Biochemist: The target is a TfoX N-terminal domain-containing protein from a Candidatus Heimdallarchaeota archaeon, possibly just one domain of it: MTGKWRKPSEDLMDLLATLLEPYNCLSRKMFGSLTYFINNNMMTGVHEDIIFLRLSEEDRENIKKEFPSVVHFEPLEGRKMREYVVLDEEIYRDIPTLEKWLEKAVSFVSSLSPKVPKQKKK

The starting design is a 77-residue minibinder: HMSKEFENDIRELMKELGDEENADKVLDLARAALAGEDIDKNIKKIEKIFEPHEDEHDPASNLALMFLSYLKKLAAQ

This is the structural model for those sequences.
């Protein structure tokens, strides 16, 4: 179904929750996706049948060498989230591989300065 | 058909963008798009509201792109 929204995969959401349990992440379901944050910095999530994953520049280069089909997450045509890559079944079907890249994402995002949510004072 | 949860998520996004004063406008435009009213035009108006906040390193800006994608897909069904 081109152009129609599909629910996030229940199996992927369960898998990601299991693999991220050892880390102190916060999750939010919003805008048709399940998303995980560390210190208010977005890290990873489930969108339909893919996982999007924030990686350092070096790790983005390395994953593309190992999996040449990896692309940036592009939720709108022409609008790439350049720090995020898409993991499809080729990658997440092998749990040790998915765990490896999740650990790299956790390490990278944990190294970033915490984001403080902007709040309107009344 | 907009759920209460979706509405609350939009309001929270606008707070995180630092643009809560435009939250009601974004909600009205999203409701119009979901109702089938000038879908492309109304979504483009939302994009214009988000343009000043574009920052690829800001999770709120990234969530705004995901919101636009979601809204476009919902409106198309």
């Amino acid at each position: 179904m081109t152009g129609k929204w599909r629910k996030p995969s229940e199996d992927l959401m369960d898998l990601l929750a299991t693999l991220l349990e050892p880390y102190n992440c916060l999750s939010r379901k919003m805008f048709g996706s399940l998303t995980y944050f560390i210190n208010n910095n977005m890290m990873t999530g489930v969108h339909e049948d893919i996982i999007f994953l924030r990686l350092s520049e070096e790790d983005r280069e390395n994953i593309k060498k190992e999996f040449p089909s990896v692309v940036h997450f592009e939720p709108l045509e022409g609008r790439k989230m350049r720090e995020y890559v898409v993991l499809d079944e080729e990658i997440y079907r092998d749990i040790p591989t998915l765990e490896k890249w999740l650990e790299k994402a956790v390490s990278f995002v944990s190294s970033l300065s915490p984001k403080v949510p902007k709040q309107k004072k009344k | 058909h907009m759920s209460k949860e979706f509405e609350n998520d939009i309001r929270e996004l606008m707070k995180e963008l630092g643009d809560e004063e435009n939250a009601d406008k974004v909600l009205d435009l999203a409701r119009a798009a979901l109702a089938g009213e000038d879908i492309d035009k109304n979504i483009k108006k939302i994009e214009k509201i988000f343009e000043p906040h574009e920052d690829e390193h800001d999770p709120a800006s990234n969530l705004a792109l995901m919101f636009l994608s979601y809204l476009k897909k919902l409106a198309a069904q």

Where do they meet?

Structural biologist: Binder helices 1 and 4 lie against target strands and loops, where hydrophobic residues such as Met30, Phe31, Met42, Phe52 and Phe73 are bordered by charged ones. Structures and outcomes alike are computed rather than measured, with each mutation's effect inferred from a model's assessment of the interface. Each trial is compared with the best design so far, the reference.

Biochemist: What does Leu63Ile do in helix 4?

Structural biologist: It is predicted to stabilize the complex, and becomes the reference. Leucine lies against target Met30 and Met42; isoleucine keeps Met30 and trades Met42 for Phe31 and Phe37. Binder Ile10 also reaches Phe31. Branching nearer the backbone may suit this hydrophobic patch.

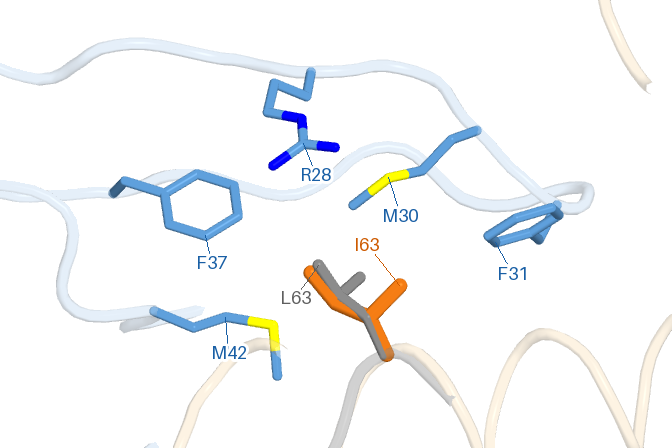
Leu63Ile near target Met30, Phe31, Phe37 and Met42, with the old side chain gray, the new one orange and target residues blue. Here and below, any dashes link polar atoms that lie close in one sampled model; a bond that most other predictions lack is treated as absent in the text.

Biochemist: And Asp9Ser, in helix 1?

Structural biologist: The predicted effect is negative. Serine keeps aspartate's contact with target Phe31, adds Met30 and hydrogen-bonds to the Phe31 backbone. However, binder Met66 loses target Met42 and binder Ile63 loses target Phe37, which may outweigh the local gains.

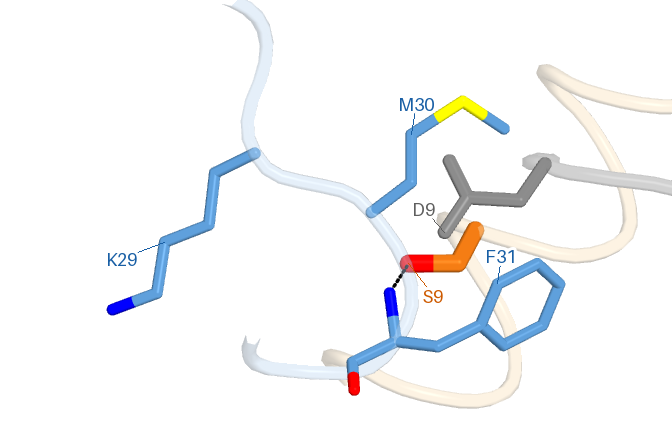
Asp9Ser with target Lys29, Met30 and Phe31.

Biochemist: What about Glu54Met, in the loop before helix 4?

Structural biologist: Predicted affinity is higher, so this joins Leu63Ile in the reference. Glutamate's salt bridge to target Arg79 disappears, and methionine finds no lasting partner on the target. The contacts don't explain the gain.

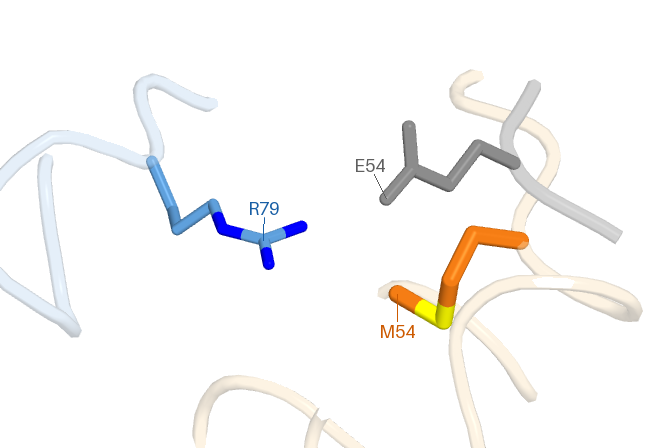
Glu54Met with target Arg79.

Biochemist: How does Lys73Arg fare in helix 4?

Structural biologist: Predicted binding is about the same, so lysine stays. Either positive side chain rests against target Glu48 and forms a salt bridge with it.

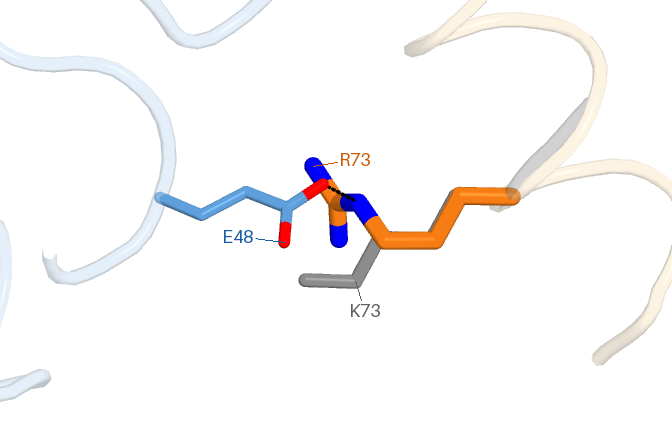
Lys73Arg with target Glu48.

Biochemist: And His57Phe, in the loop?

Structural biologist: The predicted effect is neutral, and the reference stands. A backbone hydrogen bond to target Lys115 gives way to packing against target Glu83, apparently an even exchange.

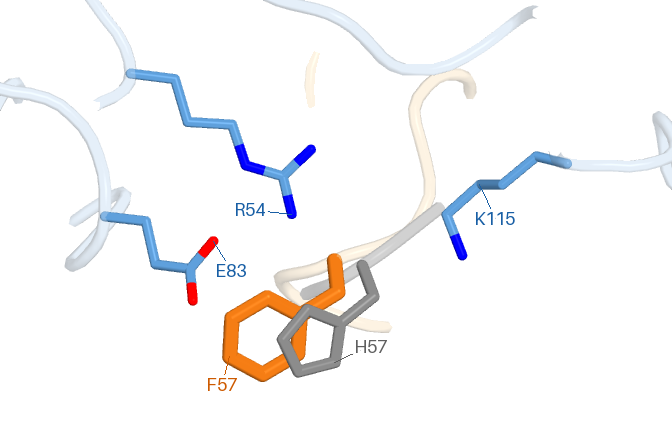
His57Phe with target Arg54, Glu83 and Lys115.

Biochemist: What happens with Asn62Phe in helix 4?

Structural biologist: It is predicted to bind much worse. Asparagine touches target Met42 and Met81, and the ring extends to Phe52, Phe73 and Tyr84 as well. But binder Met66 loses target Met42, Phe73 and Pro75. The larger residue seems to compete with its neighbour for the same pocket.

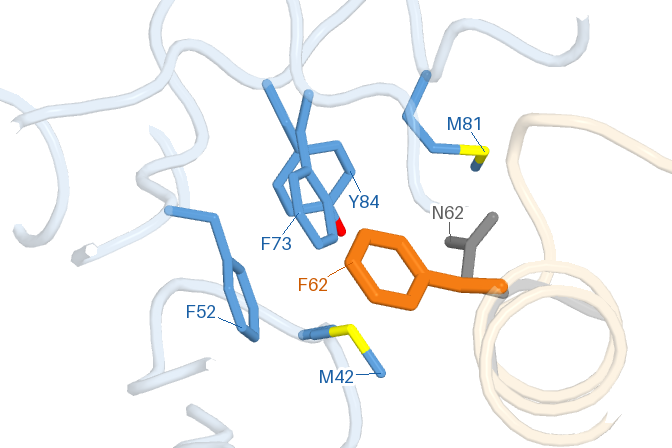
Asn62Phe with target Met42, Phe52, Phe73, Met81 and Tyr84.

Biochemist: And Glu16Asp, in helix 1?

Structural biologist: Predicted affinity is lower. The salt bridge to target Arg28 survives, but binder Ile63 and Met66 both lose target Met42. In this background, the shorter acid may keep its partner at the expense of packing elsewhere.

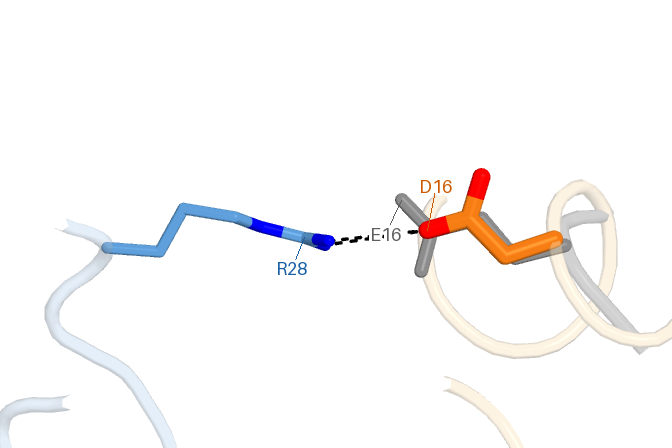
Glu16Asp with target Arg28.

Biochemist: What does Met66Arg do in helix 4?

Structural biologist: It is predicted to destabilize the complex. Methionine sits among target Met42, His47, Phe52, Phe73 and Pro75. Arginine keeps all but Met42 and hydrogen-bonds to Ser33, Thr35 and the Val46 backbone. Those bonds probably cannot repay the cost of taking a charge out of water into a largely hydrophobic pocket.

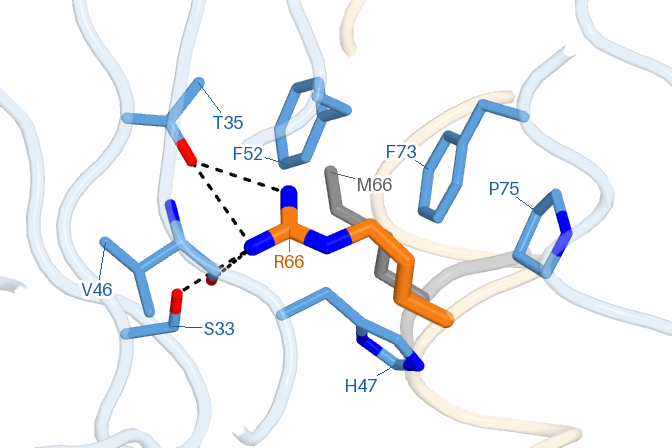
Met66Arg with target Ser33, Thr35, Val46, His47, Phe52, Phe73 and Pro75.

Biochemist: Back in the loop, what about His57Glu?

Structural biologist: Predicted affinity is essentially unchanged, so histidine stays. The hydrogen bond to target Lys115 persists, as it uses the binder's backbone. With phenylalanine also tolerated, this side chain seems to matter little.

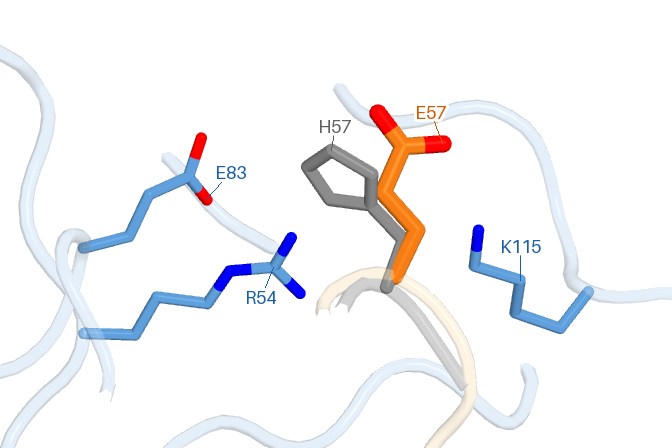
His57Glu with target Arg54, Glu83 and Lys115.

Biochemist: And Phe67Leu, in helix 4?

Structural biologist: The design is less likely to bind, by the model. Leucine still meets target Phe31, but binder Met66 loses target Met42 and binder Ser69 no longer packs against target Pro75. Ring-to-ring contact may help seat the whole helix.

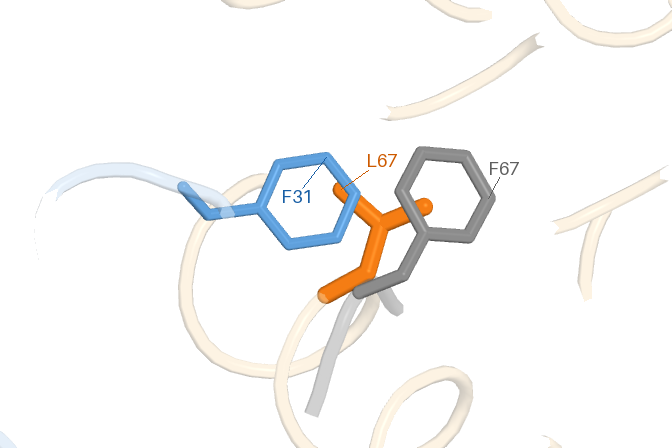
Phe67Leu with target Phe31.

Biochemist: What about Phe6Trp and Leu17Tyr in helix 1, with Glu56Gln in the loop?

Structural biologist: The predicted effect is strongly negative. Tryptophan keeps target Phe31 and adds Trp5, tyrosine only grazes target Lys118, and the salt bridge from position 56 to target Arg82 becomes a hydrogen bond. Binder Leu13 also loses Phe31. Crowding or the lost charge could be responsible, but the mutations cannot be separated.

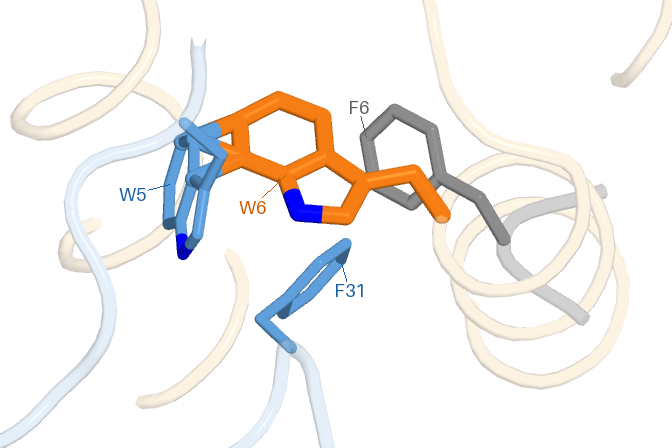
Phe6Trp with target Trp5 and Phe31.

Biochemist: And Leu13Phe, in helix 1?

Structural biologist: Predicted affinity is far lower. Both side chains contact target Phe31, so the contacts offer little explanation. Perhaps a ring is too bulky where binder Phe6, Ile10 and Phe67 already gather around that residue.

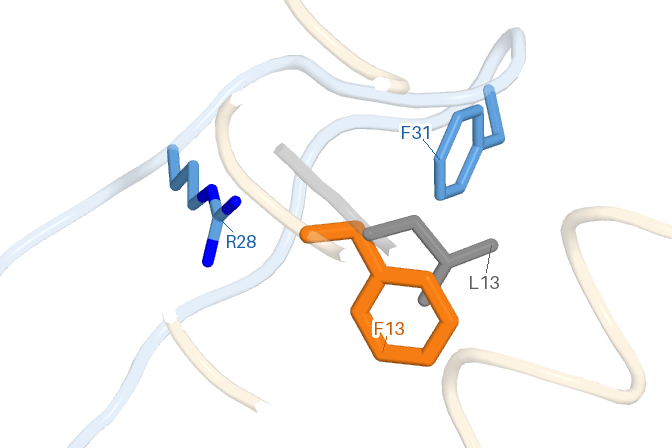
Leu13Phe with target Arg28 and Phe31.

Biochemist: How does Met66Ile fare?

Structural biologist: It is predicted to bind worse. Isoleucine retains target Phe52 and Phe73 but gives up Met42, His47 and Pro75. It is hydrophobic, yet apparently too short to fill the pocket.

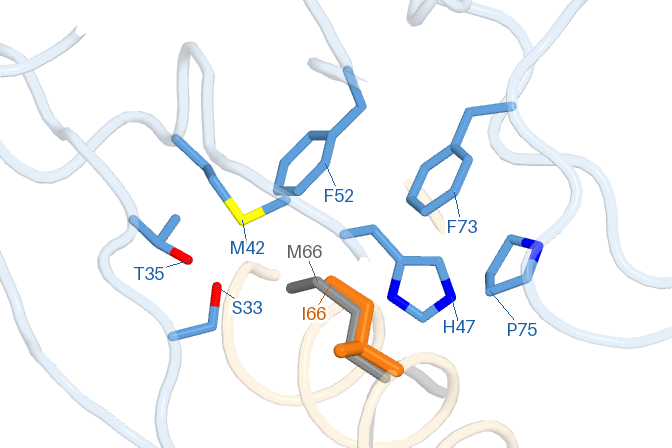
Met66Ile with target Met42, His47, Phe52, Phe73 and Pro75.

Biochemist: And Phe67Ile?

Structural biologist: That is predicted to destabilize the complex severely. Isoleucine still touches target Phe31, but binder Leu13 and Ile63 both lose it. As with leucine, removing the ring seems to unsettle nearby packing, and branching next to the backbone may add to the problem here.

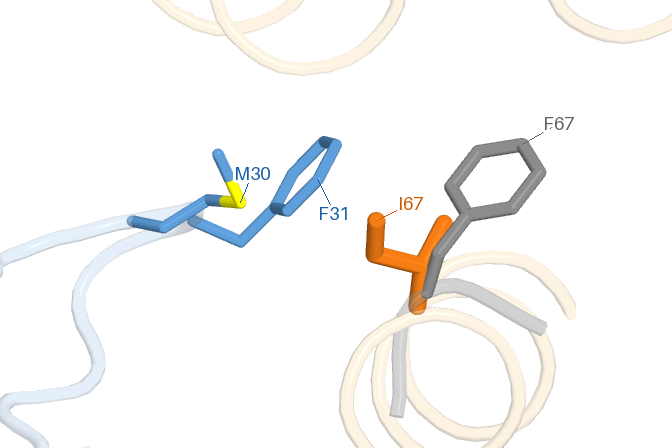
Phe67Ile with target Met30 and Phe31.

Biochemist: What does Glu51Ile do in helix 3?

Structural biologist: Predicted binding hardly changes, and glutamate stays. The salt bridge to target Arg79 dwindles to a glancing contact, while binder Glu12 gains one to target Arg28. Together with Glu54Met, this suggests that pairing with Arg79 is dispensable.

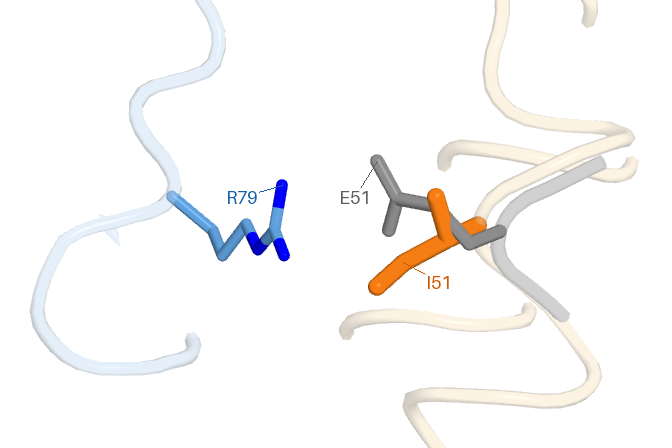
Glu51Ile with target Arg79.

Biochemist: What about Glu16Asp in helix 1, with Met66Phe and Tyr70Arg in helix 4?

Structural biologist: The combination is predicted to bind better and becomes the reference. Phe66 loses target Met42 but keeps His47, Phe52, Phe73 and Pro75, and adds Ser33, Thr35 and Met81. Arg70 retains tyrosine's contact with target Phe31, loses Gly32 and sits near the like charge of target Lys7. Asp16 still pairs with target Arg28, now joined by binder Glu12. A better-filled pocket is a plausible reason, but no single mutation can take the credit, and Glu16Asp alone is unfavorable in the predictions.

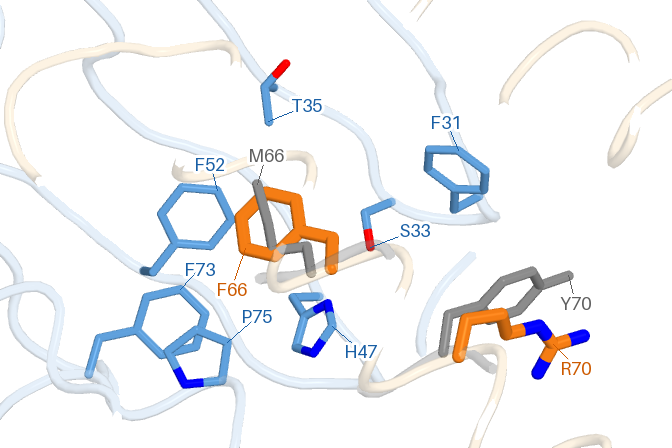
Met66Phe and Tyr70Arg with target Phe31, Ser33, Thr35, His47, Phe52, Phe73 and Pro75.

Biochemist: And Glu20Asp in helix 2, with Phe67Tyr and Lys72Phe in helix 4?

Structural biologist: The design is much less likely to bind, by the model, and the pose shifts. Asp20 gains a salt bridge to target Lys120, and Tyr67 reaches target His47 as well as Phe31. Phe72 loses lysine's contact with target Leu76, while binder Glu12 and Leu13 lose their hold on target Arg28, Met30 and Phe31. Which mutation drives the shift is unclear.

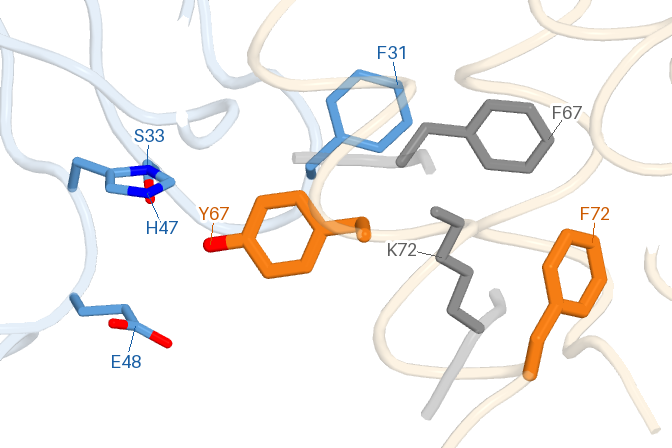
Phe67Tyr and Lys72Phe near target Phe31, Ser33, His47 and Glu48, with the old binder laid onto the new pose.

Biochemist: What about Glu47Phe in helix 3, with Pro59Gln and Phe67Leu in helix 4?

Structural biologist: Predicted affinity drops sharply. Phe47 packs against target Leu76 and Arg79, where glutamate only brushes Leu76. Gln59 keeps proline's contacts with target Phe37 and Lys115 and adds hydrogen bonds to the target backbone at Asn40 and Met42. Leu67 stays on target Phe31, but binder Asn62 loses Met42. Phe67Leu, unfavorable alone in the predictions, may contribute, as may losing a rigid proline near the start of the helix.

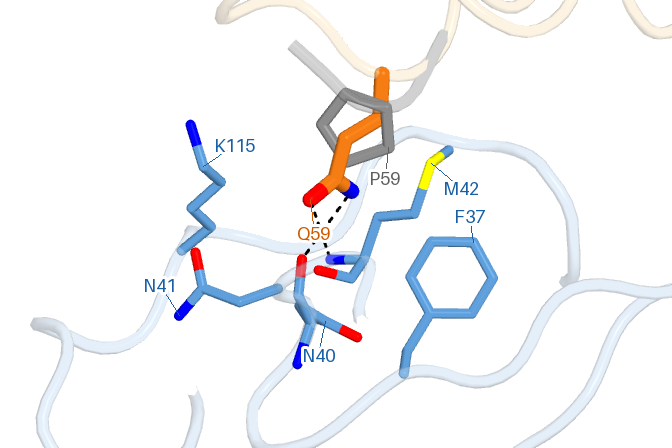
Pro59Gln with target Phe37, Asn40, Asn41, Met42 and Lys115.

Biochemist: And Asp9Tyr and Asp16Tyr in helix 1, with Glu56Gln in the loop?

Structural biologist: The predicted effect is severely negative, and the model cannot place the binder with confidence. In the reference, Asp9 lies against target Met30 and Phe31, while Asp16 and Glu56 pair with target Arg28 and Arg82. Removing these acids and adding bulk may spoil both charge pairing and fit, but there are no reliable new contacts to interpret.

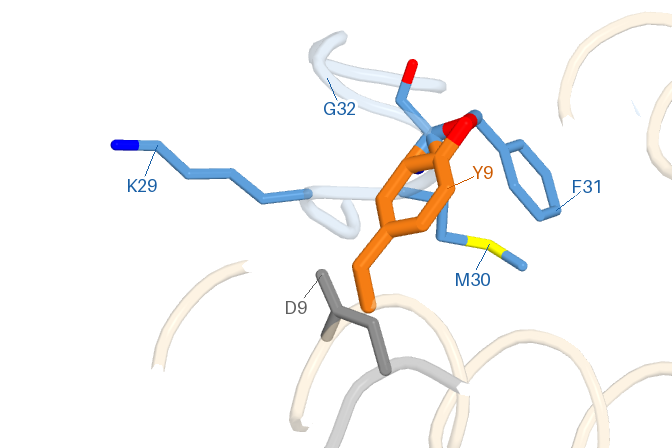
Asp9Tyr with target Lys29, Met30, Phe31 and Gly32.

Biochemist: Which design comes out best overall?

Structural biologist: The one carrying Glu16Asp, Glu54Met, Leu63Ile, Met66Phe and Tyr70Arg. It has a confidently modelled interface and is predicted to bind far better than the start. Its sequence is: HMSKEFENDIRELMKDLGDEENADKVLDLARAALAGEDIDKNIKKIEKIFEPHMDEHDPASNIALFFLSRLKKLAAQ

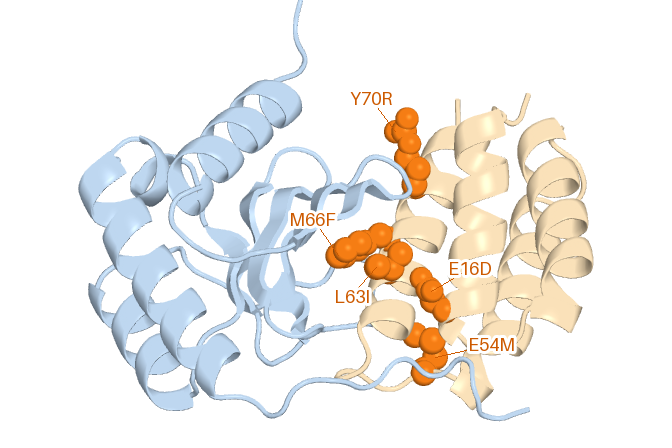
The final complex, with the target pale blue, the binder pale orange and side chains that differ from the start as orange spheres.

Biochemist: So what does this target want from a binder?

Structural biologist: The predictions favor close hydrophobic packing in two places. Target Phe31 is surrounded by binder Phe6, Ile10, Leu13, Ile63 and Phe67, with isoleucine preferred to leucine at 63, leucine to phenylalanine at 13, and the aromatic ring to either aliphatic replacement at 67. The pocket formed by target His47, Phe52, Phe73 and Pro75 suits a long or aromatic hydrophobic residue at binder position 66, with the modest Asn62 leaving it room.

Around the edge, the best design keeps Asp9 beside target Phe31, offers acids to target Arg28 and Arg82, and presents a positive side chain to target Glu48. Binder positions 51 and 57 look permissive, and 54 needs no acid. The predictions argue against a charged or short branched residue at 66, bulky rings at 13 or 62, and new contacts that come at the expense of the central packing.